The binder covered a surface of peptide deformylase made largely of loops, where hydrophobic side chains and exposed backbone lay beside acidic strand residues and the N-terminal helix. This enzyme, the target, removes the formyl group from newly made proteins. All structures and binding outcomes here were computed rather than measured.

Target sequence: MLERREAALAHVVQFGDPVLKSKASPVTSFGPELRSEVERMFAIMRDGLGIGLAATQLGALRRLLVFQAGPESEPTALINPEVEYLSDELAVAEEGCLSLPRVTMDVERPLYARFSGRDVEGAPIVLEAAGLEARVLQHEIDHLDGVLILDRTPREQRKAALRALREGGSYSPSSEEEIDEEGELREPRTDA

Starting binder sequence: SLIAIKYLKKIVRLFEKFFATQSQKRKKKYIERILKTIKKLKKHVDPKLREYLKELEKVIKEAARSINPNFFYFLWFEFQRILIEAEKEAAQ

Structure prediction before any mutation:
């Protein structure tokens, strides 16, 4: 499993590659080559132990992403995605990226979203998403626009994450051990 | 087996607690409890699933070292799939 992950990650471009800041171009051909590209992306996402992947992260500037945002979800491709709706309701969650090794950061995103695009056959699709699925789709669409989680995190976290990436270190939001009464974590009772 | 289902439910719940806290100390404790529960689970499953669980343990340890939440979402989904399959088999 971890060996397959390393092999899959060898295909993923890393921080500093200018392709990560580039805009992807629309897909104009829906044929066997696209289907093969999608199947390869599904395999890299699966073997990399990921739940989303953008073509930009493989060095391909094509408006194509794949995702699988649930235990019973099928791997899904979304071609030429567009954001049709973003909620005013927001949520903050910690995000990582296969192209930004050893760093994570807090990212605020709309909680609900609607996306449109096409499947691998070129048929139109609409996806209404919430929570984790909405977050994954927004994250992958950002990649297609050359936007990284570094661009969406608070300035203090961005500076710390950039320092870690440049120096080969690691960073996570150190959000605070809440200093409840004695640094003691509240342990839930174990189930019998 | 019903014992395996009990441990799988505990593992899934511990991942939920892991995601719910922002405390890194609590996250580390939940990871430790997940690994302990997998050790118990392995005694109550067939050899094929036992080998897969050994691979998932290695991934959990690597994910804890790298602090990458995307690994933990993948892992959480995997244990939910294993639980779903175990519940289907128990219902037959």
């Amino acid at each position: 499993m971890l060996e397959r992950r390393e092999a899959a990650l060898a295909h993923v471009v890393q921080f500093g590659d200018p392709v990560l800041k580039s805009k992807a171009s629309p897909v104009t051909s829906f044929g066997p080559e696209l289907r093969s590209e999608v199947e390869r992306m599904f395999a890299i996402m699966r073997d990399g132990l990921g739940i989303g992947l953008a073509a930009t992260q493989l060095g391909a500037l094509r408006r194509l992403l794949v995702f699988q945002a649930g235990p019973e979800s099928e791997p899904t491709a979304l071609i030429n995605p567009e954001v049709e709706y973003l909620s005013d309701e927001l949520a903050v969650a910690e995000e990582g990226c296969l192209s930004l090794p050893r760093v994570t950061m807090d990212v605020e995103r709309p909680l609900y979203a609607r996306f449109s695009g096409r499947d691998v056959e070129g048929a139109p699709i609409v996806l209404e998403a919430a929570g984790l699925e909405a977050r994954v789709l927004q994250h992958e669409i950002d990649h297609l626009d050359g936007v990284l989680i570094l661009d969406r995190t608070p300035r203090e976290q961005r500076k710390a994450a950039l320092r870690a990436l440049r120096e080969g270190g690691s960073y996570s939001p150190s959000s605070e051990e809440e200093i409840d009464e004695e640094g003691e974590l509240r342990e839930p009772r174990t189930d019998a | 087996s019903l014992i395996a289902i009990k441990y799988l439910k505990k593992i899934v719940r511990l991942f939920e607690k892991f995601f719910a806290t922002q405390s890194q100390k609590r996250k580390k404790k939940y990871i430790e409890r997940i690994l302990k529960t997998i050790k118990k689970l392995k005694k109550h499953v067939d050899p094929k699933l036992r080998e897969y669980l050994k691979e998932l343990e290695k991934v959990i340890k690597e994910a804890a070292r790298s602090i990458n939440p995307n690994f933990f979402y993948f892992l959480w989904f995997e244990f939910q799939r294993i639980l779903i399959e175990a519940e289907k088999e128990a219902a037959q």

The binder was a helical miniprotein of 92 residues. Its third helix lay against target Met1, Leu2 and Leu49, while its fourth ran from target Glu94 and Thr104, past Ile51 and Leu132, to the loop around Pro71. Each trial mutated the template, meaning the best design so far, and mutations were carried forward only when predicted binding improved.

Trial 1 introduced Lys58→Arg/Phe77→Trp, and computed affinity fell far below the template's. Binder Lys58 had only grazed target Leu2, whereas Phe77 had nestled among target Ile51, Ala69, Gly70, Pro71 and Leu132. The larger indole may not have fitted that site, but the variant could not be placed reliably on the target, and neither mutation was tried alone.

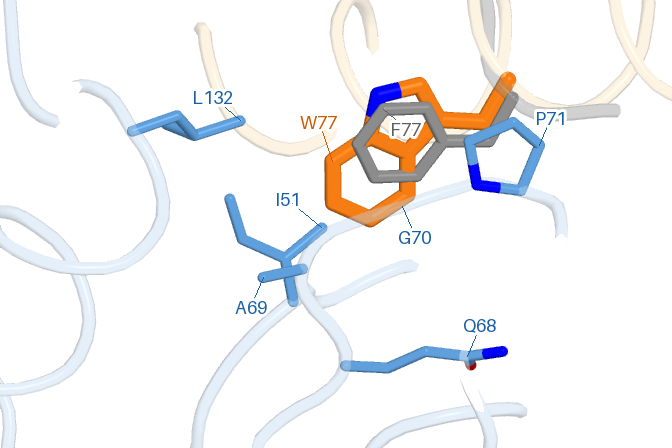
Phe77→Trp near target Ile51, Pro71 and Leu132, with the old side chain gray, the new one orange and target residues blue. Only one of the repeated predictions is pictured each time, with dashes for its possible hydrogen bonds; the description keeps to bonds found in a majority of the models.

In trial 2, Ser23→Asn left the modelled binder no better or worse at binding. This binder loop position went from no steady contact to a faint one with target Glu176. The pose shifted, and binder Glu55 lost its hydrogen bond to the backbone of target Met1, apparently at little cost.

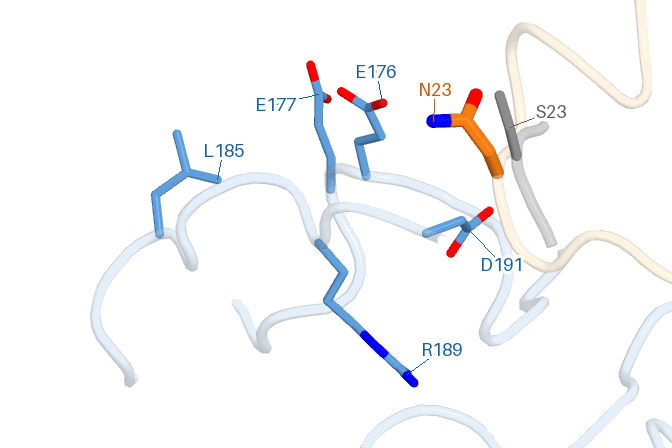
Ser23→Asn with target Glu176, Glu177 and Arg189.

Trial 3 combined Lys17→Phe/Gln22→Asn/Arg33→His/Arg81→Thr. Predicted affinity worsened greatly. The first three positions had no steady target contact before or after. Binder Thr81 kept a hydrogen bond to the backbone of target Pro71 but lost the packing that arginine's long chain had supplied. That loss was a plausible cause, although the pose also shifted and the other mutations could have affected the fold.

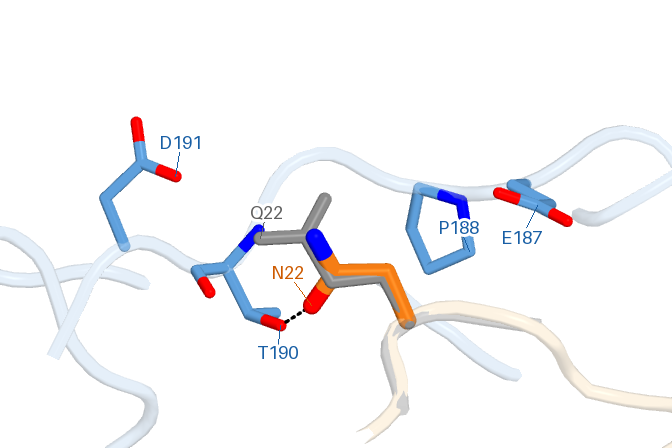
Gln22→Asn, with the old binder laid onto the new pose, and target Glu187, Pro188, Thr190 and Asp191.

Gln22→Arg, in trial 4, appeared to improve predicted binding. Glutamine in this binder loop had lacked a steady partner, but arginine formed a salt bridge with target Asp106 as the pose shifted. A long, positive side chain probably suited this acidic edge of the site. The variant became the template.

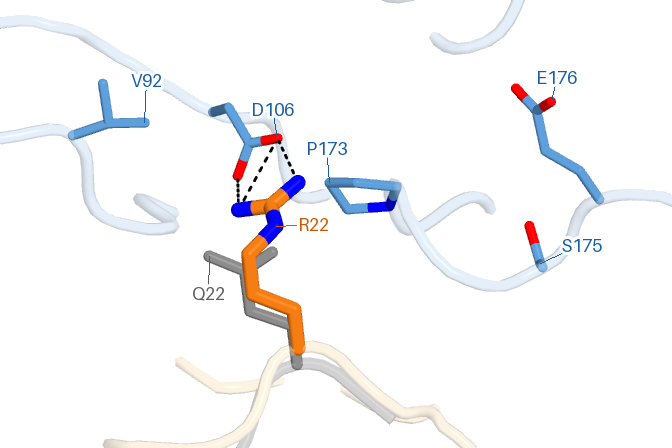
Gln22→Arg with target Asp106, Pro173 and Ser175.

The Phe71→Tyr variant of trial 5 was expected to come out level with the template. Both rings lay against target Arg5 and Leu49, and the new hydroxyl added a hydrogen bond to Arg5. Such bonds often gain little, since both partners must give up bonds to water.

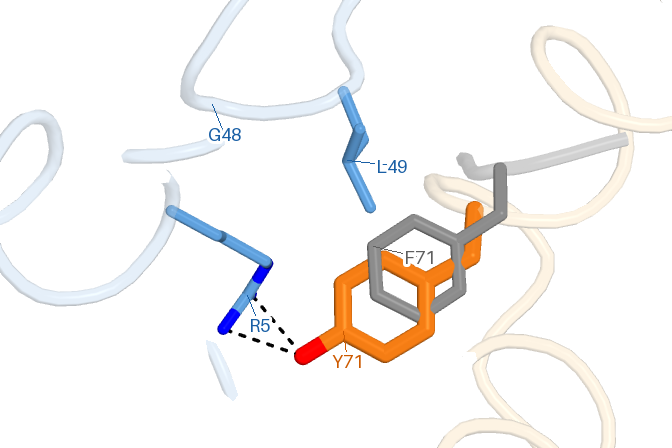
Phe71→Tyr beside target Arg5, Gly48 and Leu49.

With Asn70→Val in trial 6, computed affinity was on par with the template's. Valine still touched target Gly96 but could not reproduce asparagine's hydrogen bond to its backbone, which suggested that the bond was dispensable.

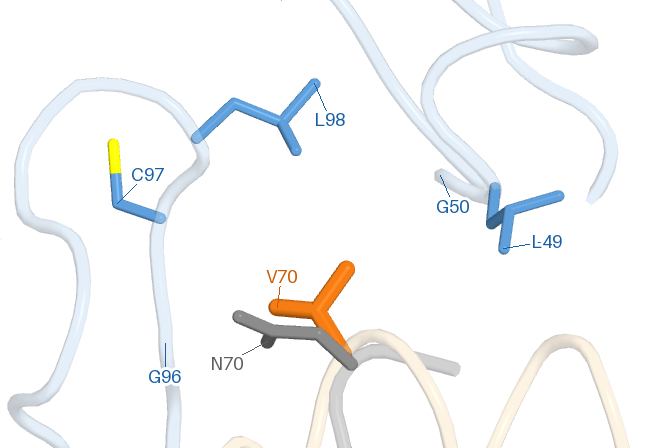
Asn70→Val with target Gly50, Gly96 and Cys97.

In trial 7, Asn68→Asp/Pro69→Tyr/Phe74→Leu/Arg81→Ile left the modelled binder much worse at binding. Binder Asp68 gained a salt bridge with target Arg5, Tyr69 retained contact with target Glu94 and Thr104, and Leu74 still met target Leu49. Binder Ile81 removed a like charge near target Arg46 and stayed against Pro71, but forfeited hydrogen bonds to the target backbone at Gly70 and Pro71. Binder Tyr52 and Val59 also lost contact with target Met1 and Leu49, respectively. The losses seemingly outweighed the better charge pairing, though no single mutation could be blamed.

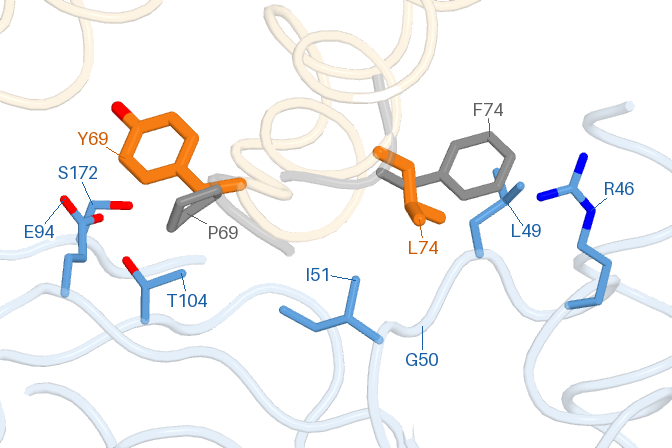
Pro69→Tyr/Phe74→Leu with target Leu49, Ile51, Glu94 and Thr104.

Tyr52→Val, in trial 8, appeared to have no effect on predicted binding. The tyrosine had rested on target Met1, while the shorter valine made no steady contact, so this part of the third helix probably contributed little.

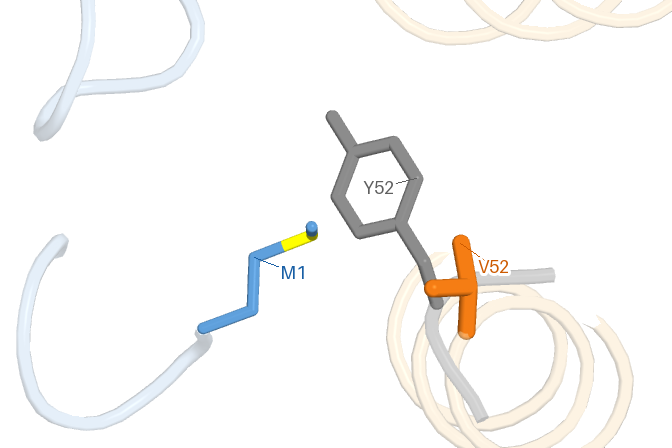
Tyr52→Val and target Met1.

The Pro69→Ile/Phe74→Trp variant of trial 9 was expected to come out ahead of the template. At the start of the fourth helix, binder Ile69 added target Glu95 to proline's contacts with Glu94 and Thr104. Binder Trp74 reached target Met1 as well as Leu49. New hydrogen bonds joined the backbone of binder Ile67 to target Thr104, and binder Tyr73 to the backbone of target Glu94. Broader hydrophobic packing may have helped, but the two mutations were not separated. Both were carried forward.

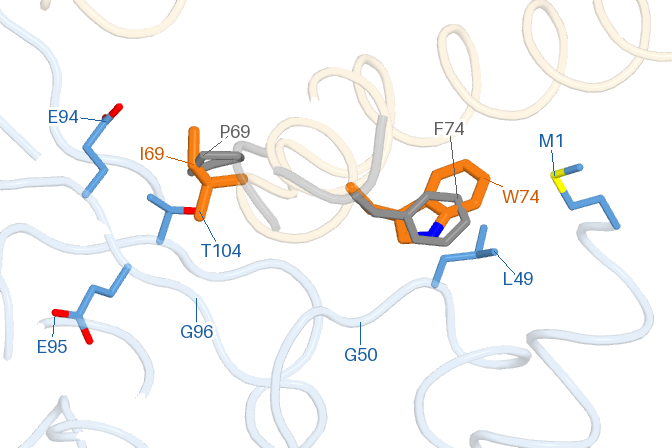
Pro69→Ile/Phe74→Trp with target Met1, Leu49, Glu94, Glu95 and Thr104.

With Ser66→Glu in trial 10, computed affinity matched the template's. Either side chain, at the end of the third helix, merely brushed target Arg102. Binder Tyr73 lost its hydrogen bond to target Glu94 without evident penalty.

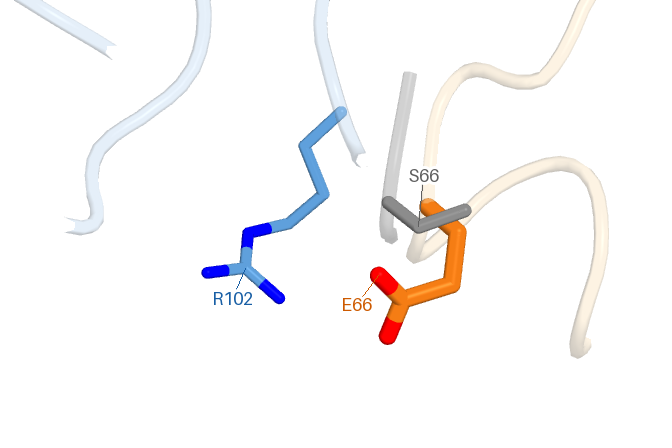
Ser66→Glu and target Arg102.

In trial 11, Glu62→Tyr/Phe77→Ser left the modelled binder worse at binding. Binder position 62 still lay against target Leu2, but Ser77 only grazed target Gly70, vacating the site that phenylalanine had filled. Binder Arg81 also lost its hydrogen bond to target Pro71. New contacts from binder Trp74 and Trp76 to target Ile51 and Leu132, respectively, did not compensate. The missing ring was the likelier cause, though it was not tested alone.

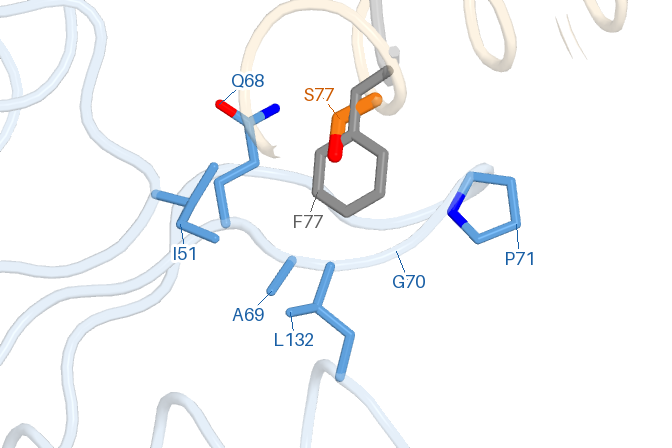
Phe77→Ser with target Ile51, Gly70, Pro71 and Leu132.

Glu62→Val/Ser66→Glu, in trial 12, appeared to leave predicted binding unchanged. Binder Val62 preserved the contact with target Leu2, and Glu66 now formed a salt bridge with target Arg5, while binder Tyr73 again lost its hydrogen bond. An added charge pair thus did not guarantee a gain.

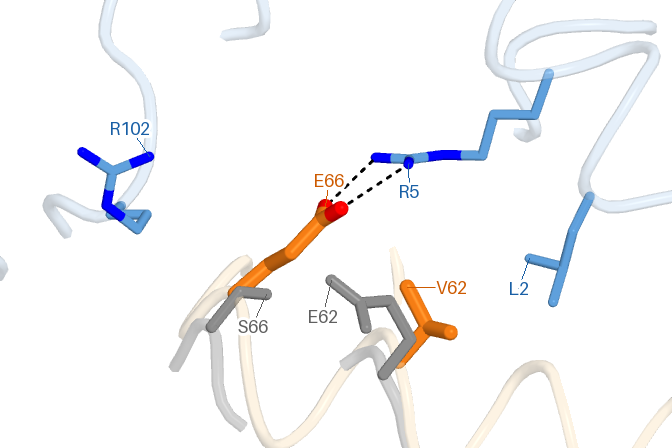
Glu62→Val/Ser66→Glu with target Leu2, Arg5 and Arg102.

The Ile69→Val variant of trial 13 was expected to finish level with the template. Valine kept the contacts with target Glu94, Glu95 and Thr104, and its backbone made a hydrogen bond to Thr104. Although binder Tyr73 lost its bond to target Glu94 and binder Trp74 parted from target Met1, the smaller branched side chain seemed sufficient.

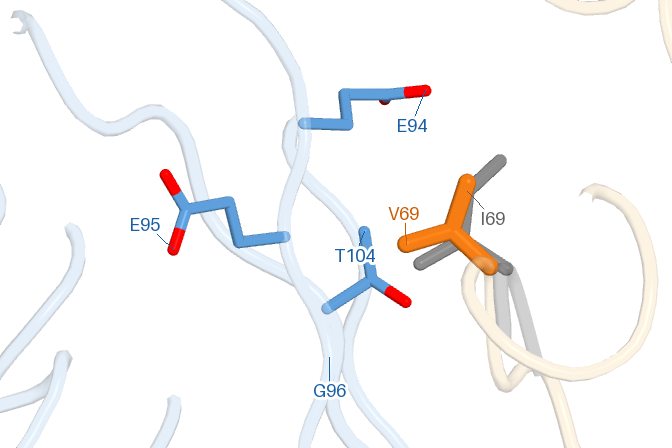
Ile69→Val beside target Glu94, Glu95 and Thr104.

With Ser23→Lys in trial 14, computed affinity stayed on par with the template's. Binder Ser23 had rested against target Glu177, whereas lysine only skimmed target Ser174 and Glu177. Despite its acidic neighbor, the new positive charge formed no salt bridge.

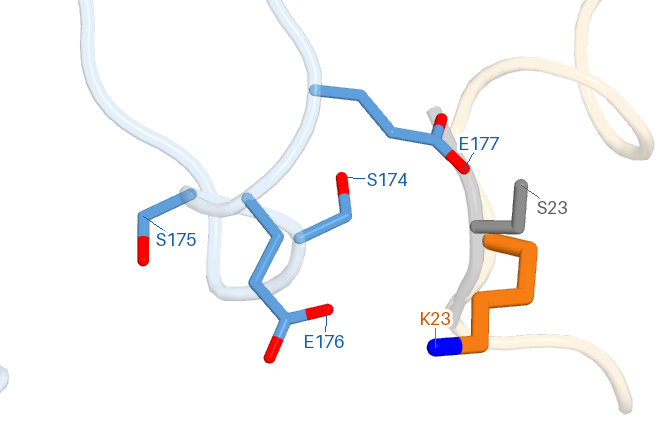
Ser23→Lys with target Ser174, Glu176 and Glu177.

In trial 15, Arg22→Lys/Glu62→Val/Ser66→Glu/Phe71→Leu left the modelled binder better at binding, and all four mutations entered the template. Binder Lys22 kept the salt bridge with target Asp106, Val62 stayed on target Leu2, and Glu66 paired with target Arg5. Binder Leu71 held target Leu49 but, unlike phenylalanine, did not lie against Arg5. Nearby, binder Arg65 gained a backbone hydrogen bond to target Arg102, binder Ile67 exchanged its bond to target Thr104 for packing against Arg102, and binder Asn70 moved its packing from target Gly96 to Ile51. Binder Ile69 parted from target Glu94.

Since the mutations at 62 and 66 had been neutral in trial 12, the gain presumably required Lys22, Leu71 or both. One possibility was that leucine left target Arg5 freer to pair with binder Glu66.

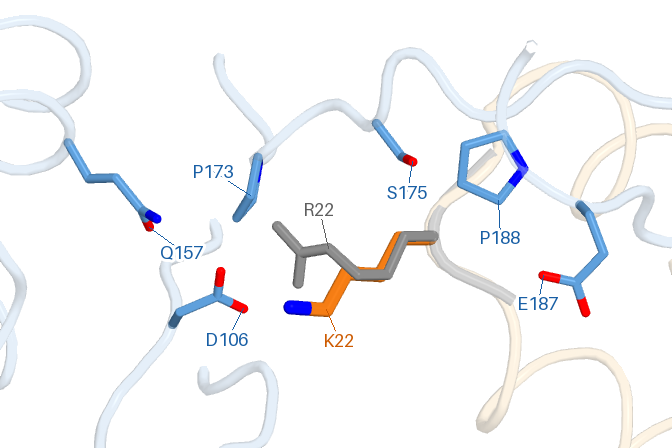
Arg22→Lys with target Asp106, Pro173 and Ser175.

Trial 16 introduced Lys29→Arg. Predicted affinity was maintained. Neither side chain, on the binder's second helix, engaged the target steadily. Binder Arg65 lost its bond to target Arg102, and binder Lys22 its salt bridge with target Asp106, a caution against treating either contact as essential.

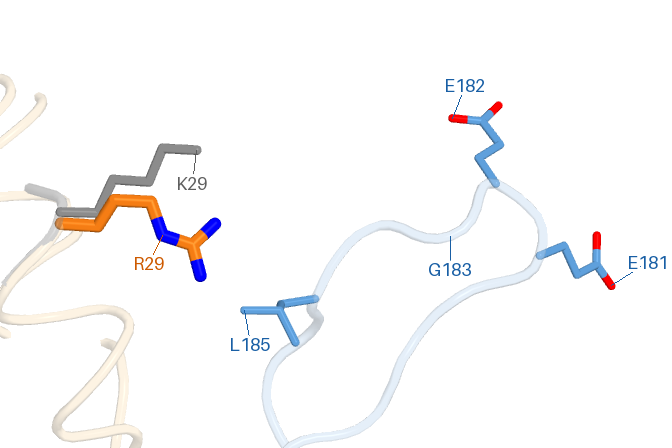
Lys29→Arg with target Glu181, Glu182 and Leu185.

Asn70→Val, repeated in trial 17, appeared to have no effect on predicted binding. Valine lay against target Gly96, giving up the hydrogen bond there and the contact with target Ile51. Neighboring binder residues regained contacts with target Glu94 and Thr104 while releasing Arg102, so the two arrangements seemed roughly equivalent.

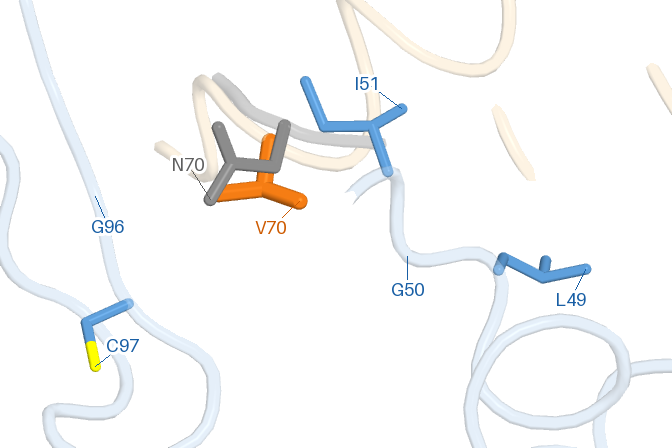
Asn70→Val with target Ile51, Gly96 and Cys97.

The Glu66→Asp variant of trial 18 was expected to come out level with the template. The shorter acid lost the salt bridge with target Arg5 and settled against target Arg102. Binder Arg65 and Ile67 lost their contacts with that arginine, and binder Asn70 left target Ile51. The contacts did not explain why these losses cost so little.

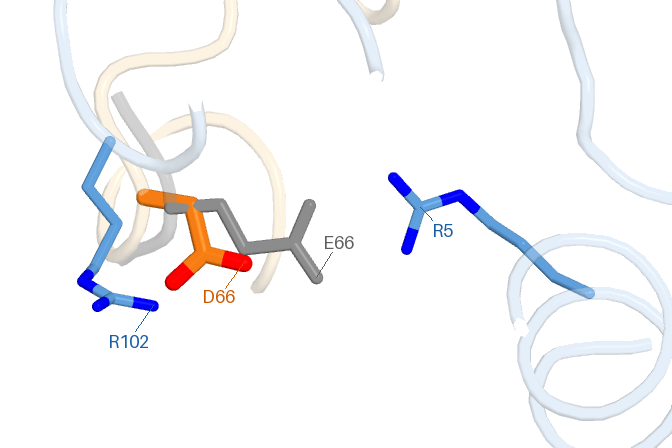
Glu66→Asp with target Arg5 and Arg102.

The best design overall came from trial 15. It differed from the start by Gln22→Lys/Glu62→Val/Ser66→Glu/Pro69→Ile/Phe71→Leu/Phe74→Trp and was predicted to bind far better, with a confidently modelled interface.

Final binder sequence: SLIAIKYLKKIVRLFEKFFATKSQKRKKKYIERILKTIKKLKKHVDPKLREYLKELEKVIKVAAREININLFYWLWFEFQRILIEAEKEAAQ

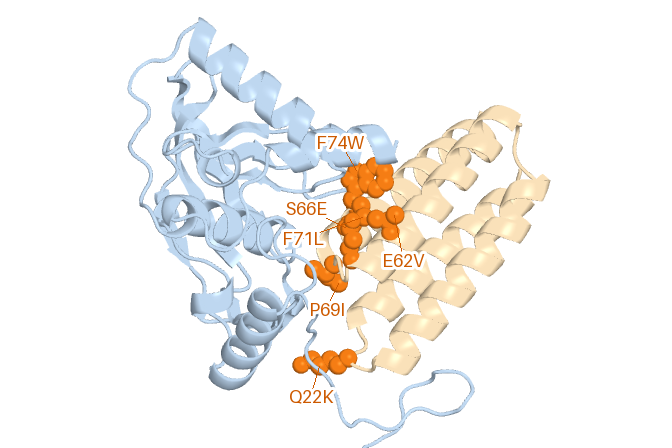
The whole final complex, with the target pale blue, the binder pale orange and side chains that differ from the start as orange spheres.

The predictions favored an interface carried by the binder's fourth helix. They pointed to phenylalanine at binder position 77, between target Ile51, Pro71 and Leu132, and to arginine at 81, which both packed against target Pro71 and bonded to its backbone. They also favored a branched hydrophobic residue at binder 69, against target Glu95 and Thr104, together with tryptophan at binder 74 over target Leu49, where binder Leu71 also fitted. These preferences rested mostly on combined mutations.

Around that core, the predictions favored a long positive side chain at binder 22, facing target Asp106. Valine at binder 62 and an acid at 66 were compatible with the best results, while binder positions 23, 29, 52 and 70 tolerated the substitutions tried. The changes to avoid were enlarging or removing the ring at binder 77 and shortening the side chain at 81, since every variant with lower predicted affinity included one of them.